User: What surface does this minibinder cover on its target, a bacterial SCP-2 sterol transfer family protein?

Target: MPASSGSWPAPIRSWISMRRRSSAPQTEQRKREPGTMAVEQLTDQIRQKMAFAGAFGGKIKLDLNGEGTILLDGSSAPPAVTNDDADSDTTVKMSADTLQGLLNGTQDPTLAFMTGKIKVNGSMGHALKLASLLDD

Starting binder: DEAFMAFIERLLEGDARTQREATEDFLRSASKRRQFAKYAPEVLREAKANEGDPDSARRYRILKQFARDHLPNQ

Predicted starting complex, target first:
Amino acid sequence: MPASSGSWPAPIRSWISMRRRSSAPQTEQRKREPGTMAVEQLTDQIRQKMAFAGAFGGKIKLDLNGEGTILLDGSSAPPAVTNDDADSDTTVKMSADTLQGLLNGTQDPTLAFMTGKIKVNGSMGHALKLASLLDD
Amino acid sequence: DEAFMAFIERLLEGDARTQREATEDFLRSASKRRQFAKYAPEVLREAKANEGDPDSARRYRILKQFARDHLPNQ
């Protein structure tokens, strides 16, 4: 039992389960998709922050726990921001509420990372760069 | 702080050797010690509150032990 601490997200079982449940479960169509409007607003805020950012190389996808995706293409400056669910070098998973807090300055990115509110699959260097860019 | 977040990543995601190297770097850095002491109470509270999630439970276990080993009575 030398690797008894191997329950961390490398086995990605919880992500697969969430990804397969990507559809809204119930009653979410009762309104005009509040999560969709929140995703659009979050995307616009990110695009505003990226307007002043340099290239960071590669692509980072923000997976908003099934509520939507925001793709940051950092191959050039300013990084391009879309809502495509394309392949990426790094996926950073968090709730829309967590992302809103990062953008508003009400969620400390270090605290969110340390507590698991932000989960990274791929390059931790990309995740650190993203946190820095959003903290601006 | 990029340096502090890199330390945290090495502590939480690294193998045993990486964790020991990160710990030695932590002990040499007054800034990292201050930042960890600043965040530790809130991090432990939140991770314990969400311990039903396996990743949160793992983070709680690691950070709780690290705080006990390297912070006075945290």

Model: It covers a largely nonpolar, helical patch made of target T110, L111, F113, M114, T115, M124 and L128, bordered by charged D108, K117 and K119. Binder helices 1 and 3 supply most of the packing, and helix 4 reaches the target backbone. Every residue numbered above 100 here is the target's, and the rest are the binder's. Structures and binding changes alike are computed predictions, not laboratory measurements.

User: Call the best design so far the template, beginning with this one. Does D1A+M5K improve its affinity?

Model: No, predicted affinity drops sharply. Binder M5 in helix 1 lies against target T110, F113 and L128, while terminal D1 only grazes T110. The candidate has no reliable pose. A lysine charge in that greasy site is the likelier culprit, though the changes are not separated.

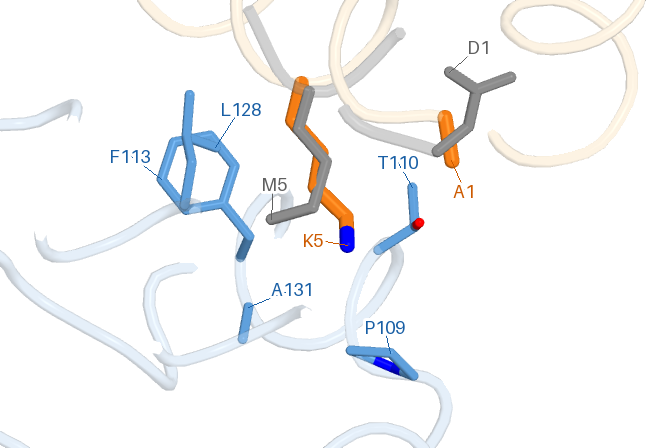
D1A+M5K is shown near target P109, T110, F113, L128 and A131, with old side chains gray, new ones orange and target residues blue. Throughout, dashed lines are the polar contacts of just the one model drawn; the description keeps to bonds found in a majority of the models.

User: Rate L12P+L63Q: helps, hurts, or neutral?

Model: It hurts predicted binding badly. L12 in helix 1 and L63 in helix 4 only brush target M114, yet the candidate cannot be placed confidently. Proline disrupts helices and glutamine replaces a nonpolar group with a polar one, so the binder's own fold may suffer.

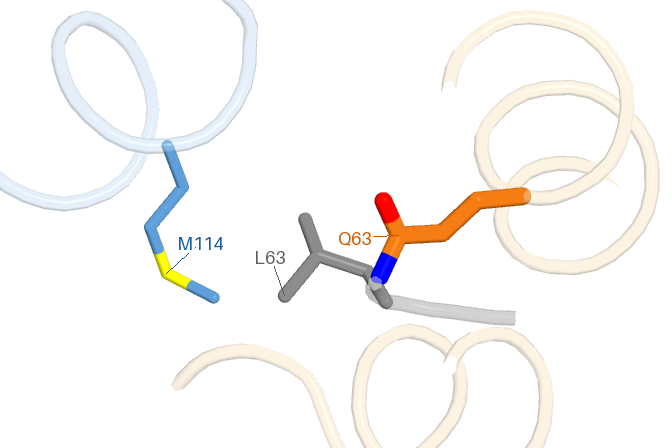
L63Q is overlaid on the template's pose beside target M114.

User: Is binding increased, decreased, or unchanged by Y39W?

Model: Decreased, in the prediction. Y39 in helix 3 hydrogen-bonds to target D108 and rests against D108, T110, L111 and M114. Tryptophan is bulkier and lacks the hydroxyl. Either difference could matter, but the new pose is too uncertain to tell.

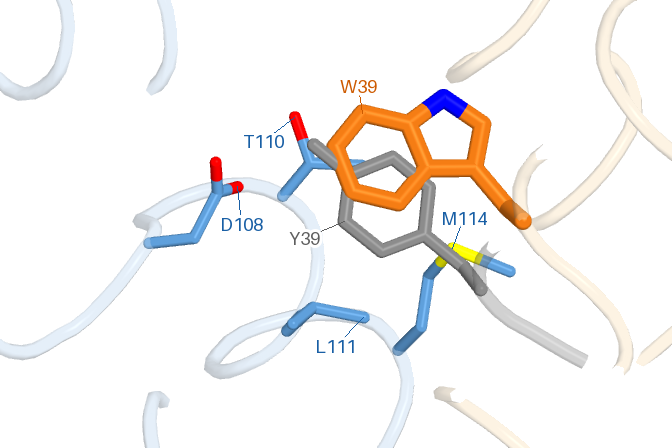
Y39W appears with target D108, T110, L111 and M114.

User: Verdict on E2A+V43A?

Model: Beneficial for predicted binding, and this candidate becomes the template. In helix 3, V43 meets target L111, M114 and T115, whereas A43 keeps only M114. Binder L12 now packs against M114 too, and position 2 in helix 1 trades a faint contact with S132 for one with L128. The smaller side chain at 43 may let the helices settle around M114, although neither change can be credited alone.

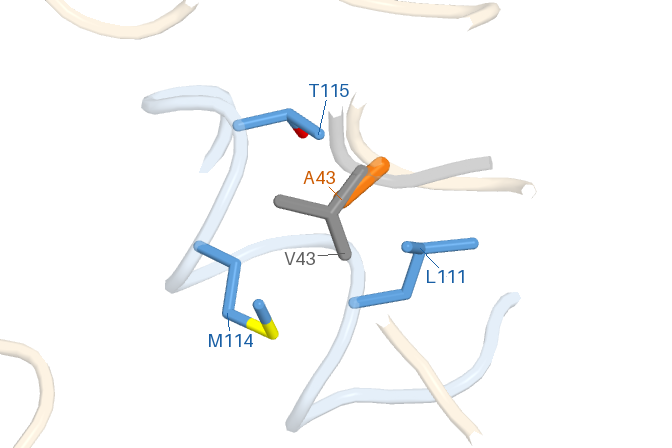
V43A appears with target L111, M114 and T115.

User: What is the net effect of putting K38M into the template?

Model: Essentially none is predicted, so the template stays. Neither side chain at this helix 3 position holds a contact with the target. Binder R59 is no longer near the like charge of target K119, without evident benefit.

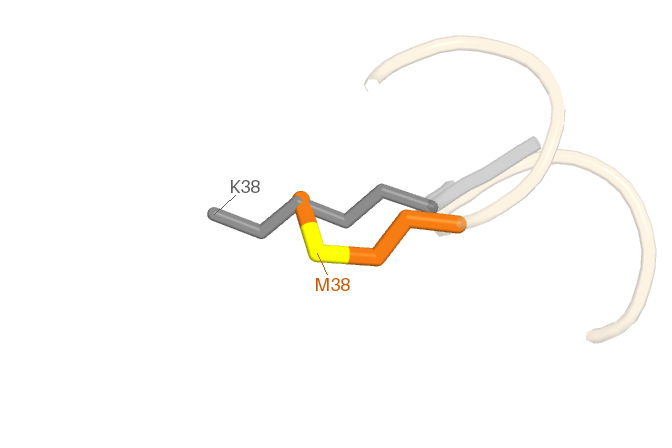
K38M is shown with no target residue near enough to draw.

User: Does E46R+R59D improve affinity?

Model: No, expected affinity falls steeply. E46 in helix 3 forms a salt bridge with target K117. R59 in helix 4 hydrogen-bonds to the backbone of F113 and M114 and lies along T115 and G116. With both charges reversed, no dependable pose emerges. Plausibly, arginine repels K117, while aspartate cannot donate hydrogen bonds to backbone carbonyls.

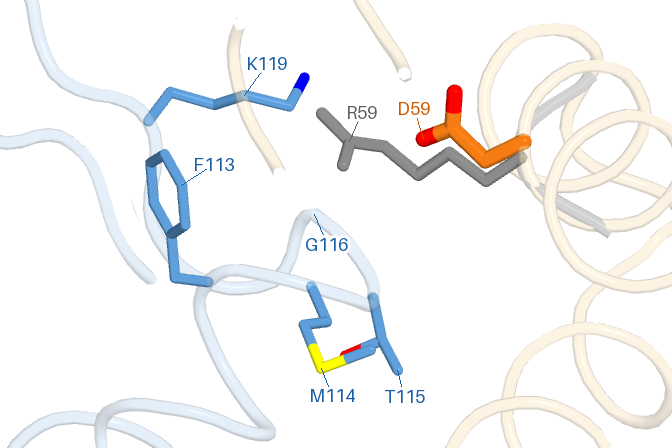
R59D is overlaid on the template's pose near target F113, M114, T115, G116 and K119.

User: Does L12K+E46F help, hurt, or make no difference?

Model: It hurts modelled binding severely. The template's L12 packs against target M114 and its E46 pairs with K117, but the candidate's placement is unclear. Putting a charge beside methionine and removing the salt bridge's acid could both contribute.

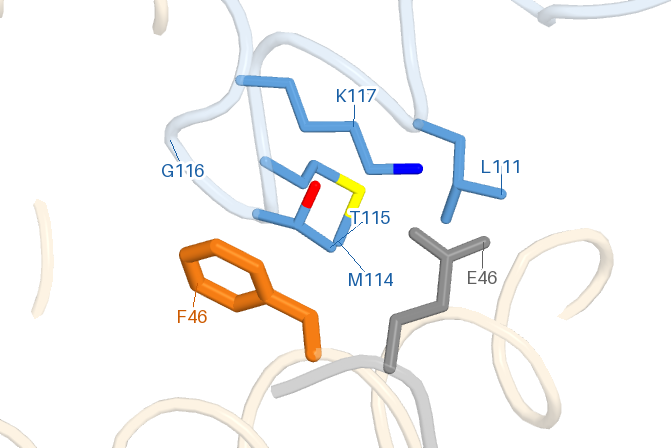
E46F is overlaid on the template's pose near target L111, M114, T115, G116 and K117.

User: Classify binding with Y39R+D55E as increased, decreased, or unchanged.

Model: Decreased, as computed. R39 gains a salt bridge with target D108 and keeps T110 and M114, but loses L111. In helix 4, D55's salt bridge with K119 fades to a glancing contact with glutamate, and binder R59 loses its hydrogen bond to M114. The new charge pair apparently does not repay these losses.

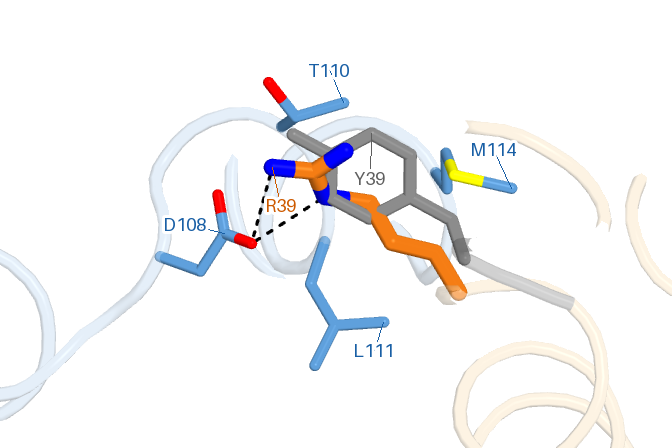
Y39R appears with target D108, T110, L111 and M114.

User: Verdict on E9R+K32L?

Model: Beneficial in the prediction, and both changes enter the template. In helix 1, R9 keeps the glutamate's packing against target F113 and M124 and adds hydrogen bonds to the backbone of V120 and G122. Binder R59 also ceases to sit near K119. Position 32 in helix 3 has no lasting target contact either way. Arginine's reach and hydrogen-bond donors offer the likeliest explanation, though L32 may contribute indirectly.

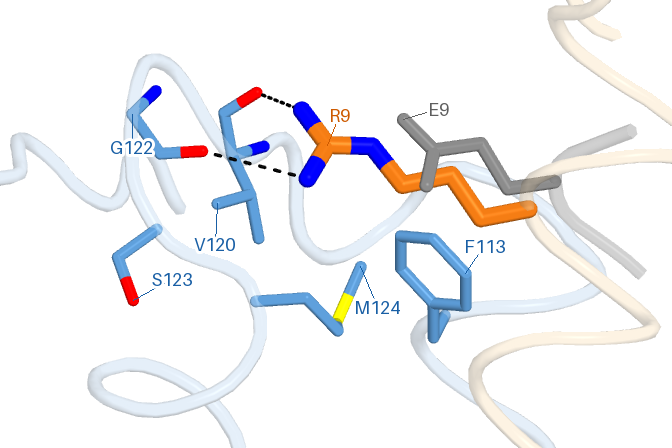
E9R appears with target F113, V120, G122, S123 and M124.

User: What is the net effect of F4L+L63A?

Model: A large net loss in predicted binding. F4 in helix 1 covers target T110 and M114, and L63 just reaches M114. Shrinking both leaves no trustworthy pose, perhaps because packing is lost both at the interface and within the binder.

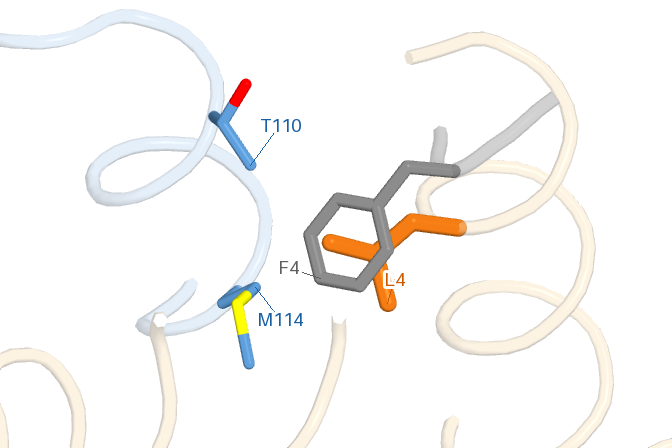
F4L appears with target T110 and M114.

User: Does R59K improve affinity?

Model: No, predicted affinity drops. Arginine's hydrogen bonds to the backbone of target F113 and M114 vanish, as does its packing against T115 and G116. Lysine merely skims F113, M114 and G116. Since the charge is preserved, this single change suggests that the site depends on arginine's broad guanidinium group, which can donate several hydrogen bonds at once.

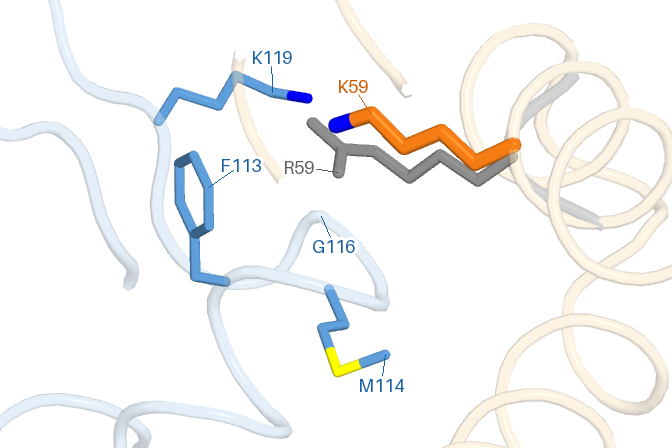
R59K is shown near target F113, M114, G116 and K119, with the template overlaid on the new pose.

User: Rate A47L: helps, hurts, or neutral?

Model: It helps predicted binding, and L47 joins the template. Alanine at this helix 3 position makes no consistent target contact, whereas leucine reaches target T115. The longer nonpolar side chain probably covers surface that alanine leaves open, and threonine has a methyl group suited to such packing.

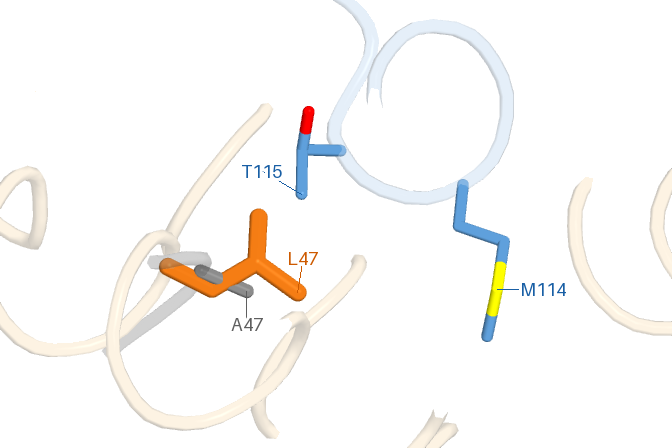
A47L appears with target M114 and T115.

User: Is binding increased, decreased, or unchanged with R17A+L27K?

Model: About unchanged, as modelled, and neither change is kept. Both positions lie in helix 2 and do not engage the target before or after, which fits the outcome.

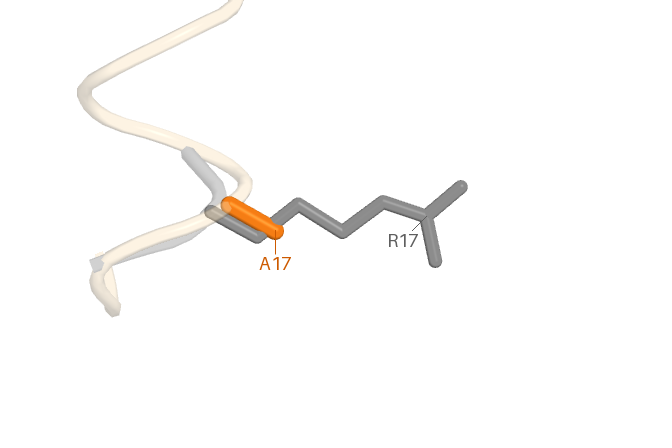
R17A is shown with no target residue near enough to draw.

User: Verdict on A2E+R59K?

Model: Detrimental to predicted binding. The restored E2 makes fuller contact with target L128, and binder F36 gains contact with M114. However, K59 lacks arginine's backbone hydrogen bonds and sits near positively charged K119. R59K is unfavorable on its own, so it may well account for this loss.

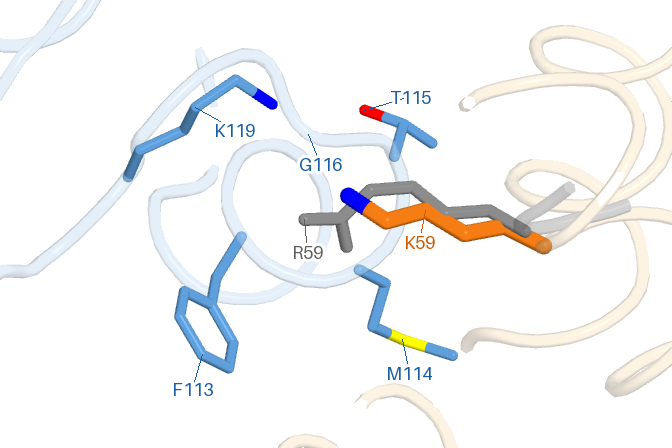
R59K appears with target F113, M114, T115, G116 and K119.

User: What is the net effect of A2M+A40D on the template?

Model: A heavy net loss in expected binding. A2 lightly touches target L128, and A40 in helix 3 lightly touches M114. The candidate has no credible pose to explain the drop. Aspartate may be poorly tolerated so near the nonpolar packing around M114, but a role for M2 is not excluded.

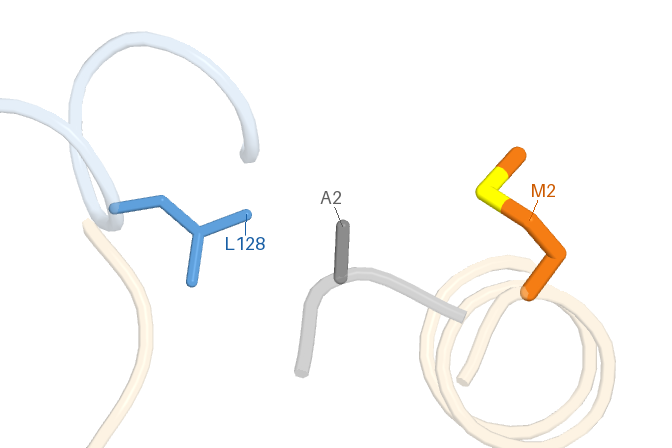
A2M is overlaid on the template's pose beside target L128.

User: Does E13P+R59Y improve affinity?

Model: No, computed affinity drops greatly. Y59 still lies against target T115 and G116 but makes neither of arginine's backbone hydrogen bonds. P13 loses the glutamate's marginal contact with F113 and may distort helix 1. Binder F36 gains packing against M114, apparently too little to compensate.

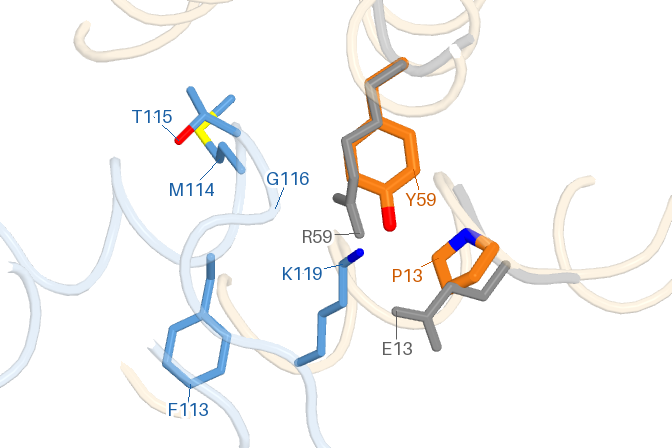
E13P+R59Y appears with target F113, M114, T115, G116 and K119.

User: Rate K38M on the current template: helps, hurts, or neutral?

Model: Neutral again in the prediction, so K38 stays. Neither lysine nor methionine keeps hold of the target, and added nonpolar surface seems to offer little without a partner.

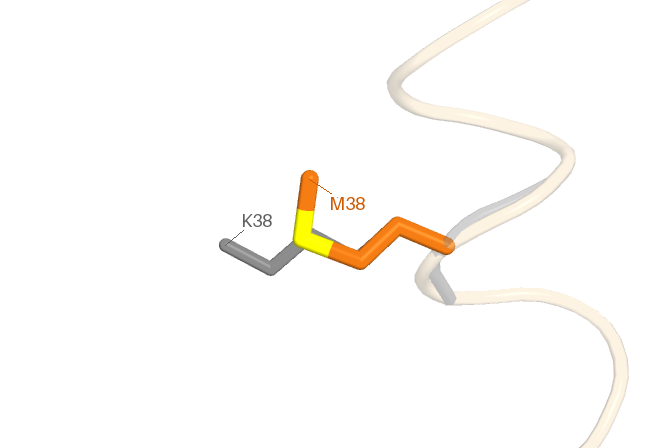
K38M is shown with the template overlaid on the new pose and no target residue near enough to draw.

User: Which design is best overall?

Model: The one carrying E2A+E9R+K32L+V43A+A47L. It is predicted to bind far better than the starting binder, and its interface is modelled with confidence.

Final binder: DAAFMAFIRRLLEGDARTQREATEDFLRSASLRRQFAKYAPEALRELKANEGDPDSARRYRILKQFARDHLPNQ

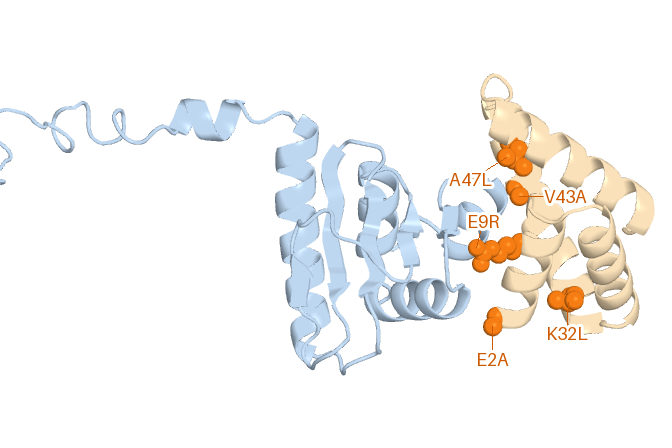
The whole final complex shows the target in pale blue and the binder in pale orange, with side chains that differ from the start as orange spheres.

User: What does this target want from a binder?

Model: The predictions favor a nonpolar cradle for target F113, M114 and their neighbors, built from binder F4, M5, I8 and L12 in helix 1 and Y39 and A43 in helix 3. Size needs to suit each site: tyrosine fares better than tryptophan at 39, small alanine is accommodated at 43, and leucine outdoes alanine at 47, where it reaches T115.

Around that cradle, they favor arginines that hydrogen-bond to the target backbone, R9 to V120 and G122, and R59 to F113 and M114. Lysine is an inadequate substitute at 59. Acidic E46 and D55 pair with target K117 and K119, while E42 rests against L111.

They argue against charges at binder 5, 12 or 40, prolines in helix 1, shrinking F4 and L63, and giving up the acid at 46, although each of those warnings rests on paired changes. The substitutions at 17, 27 and 38, which make no stable target contact, leave predicted binding about where it is.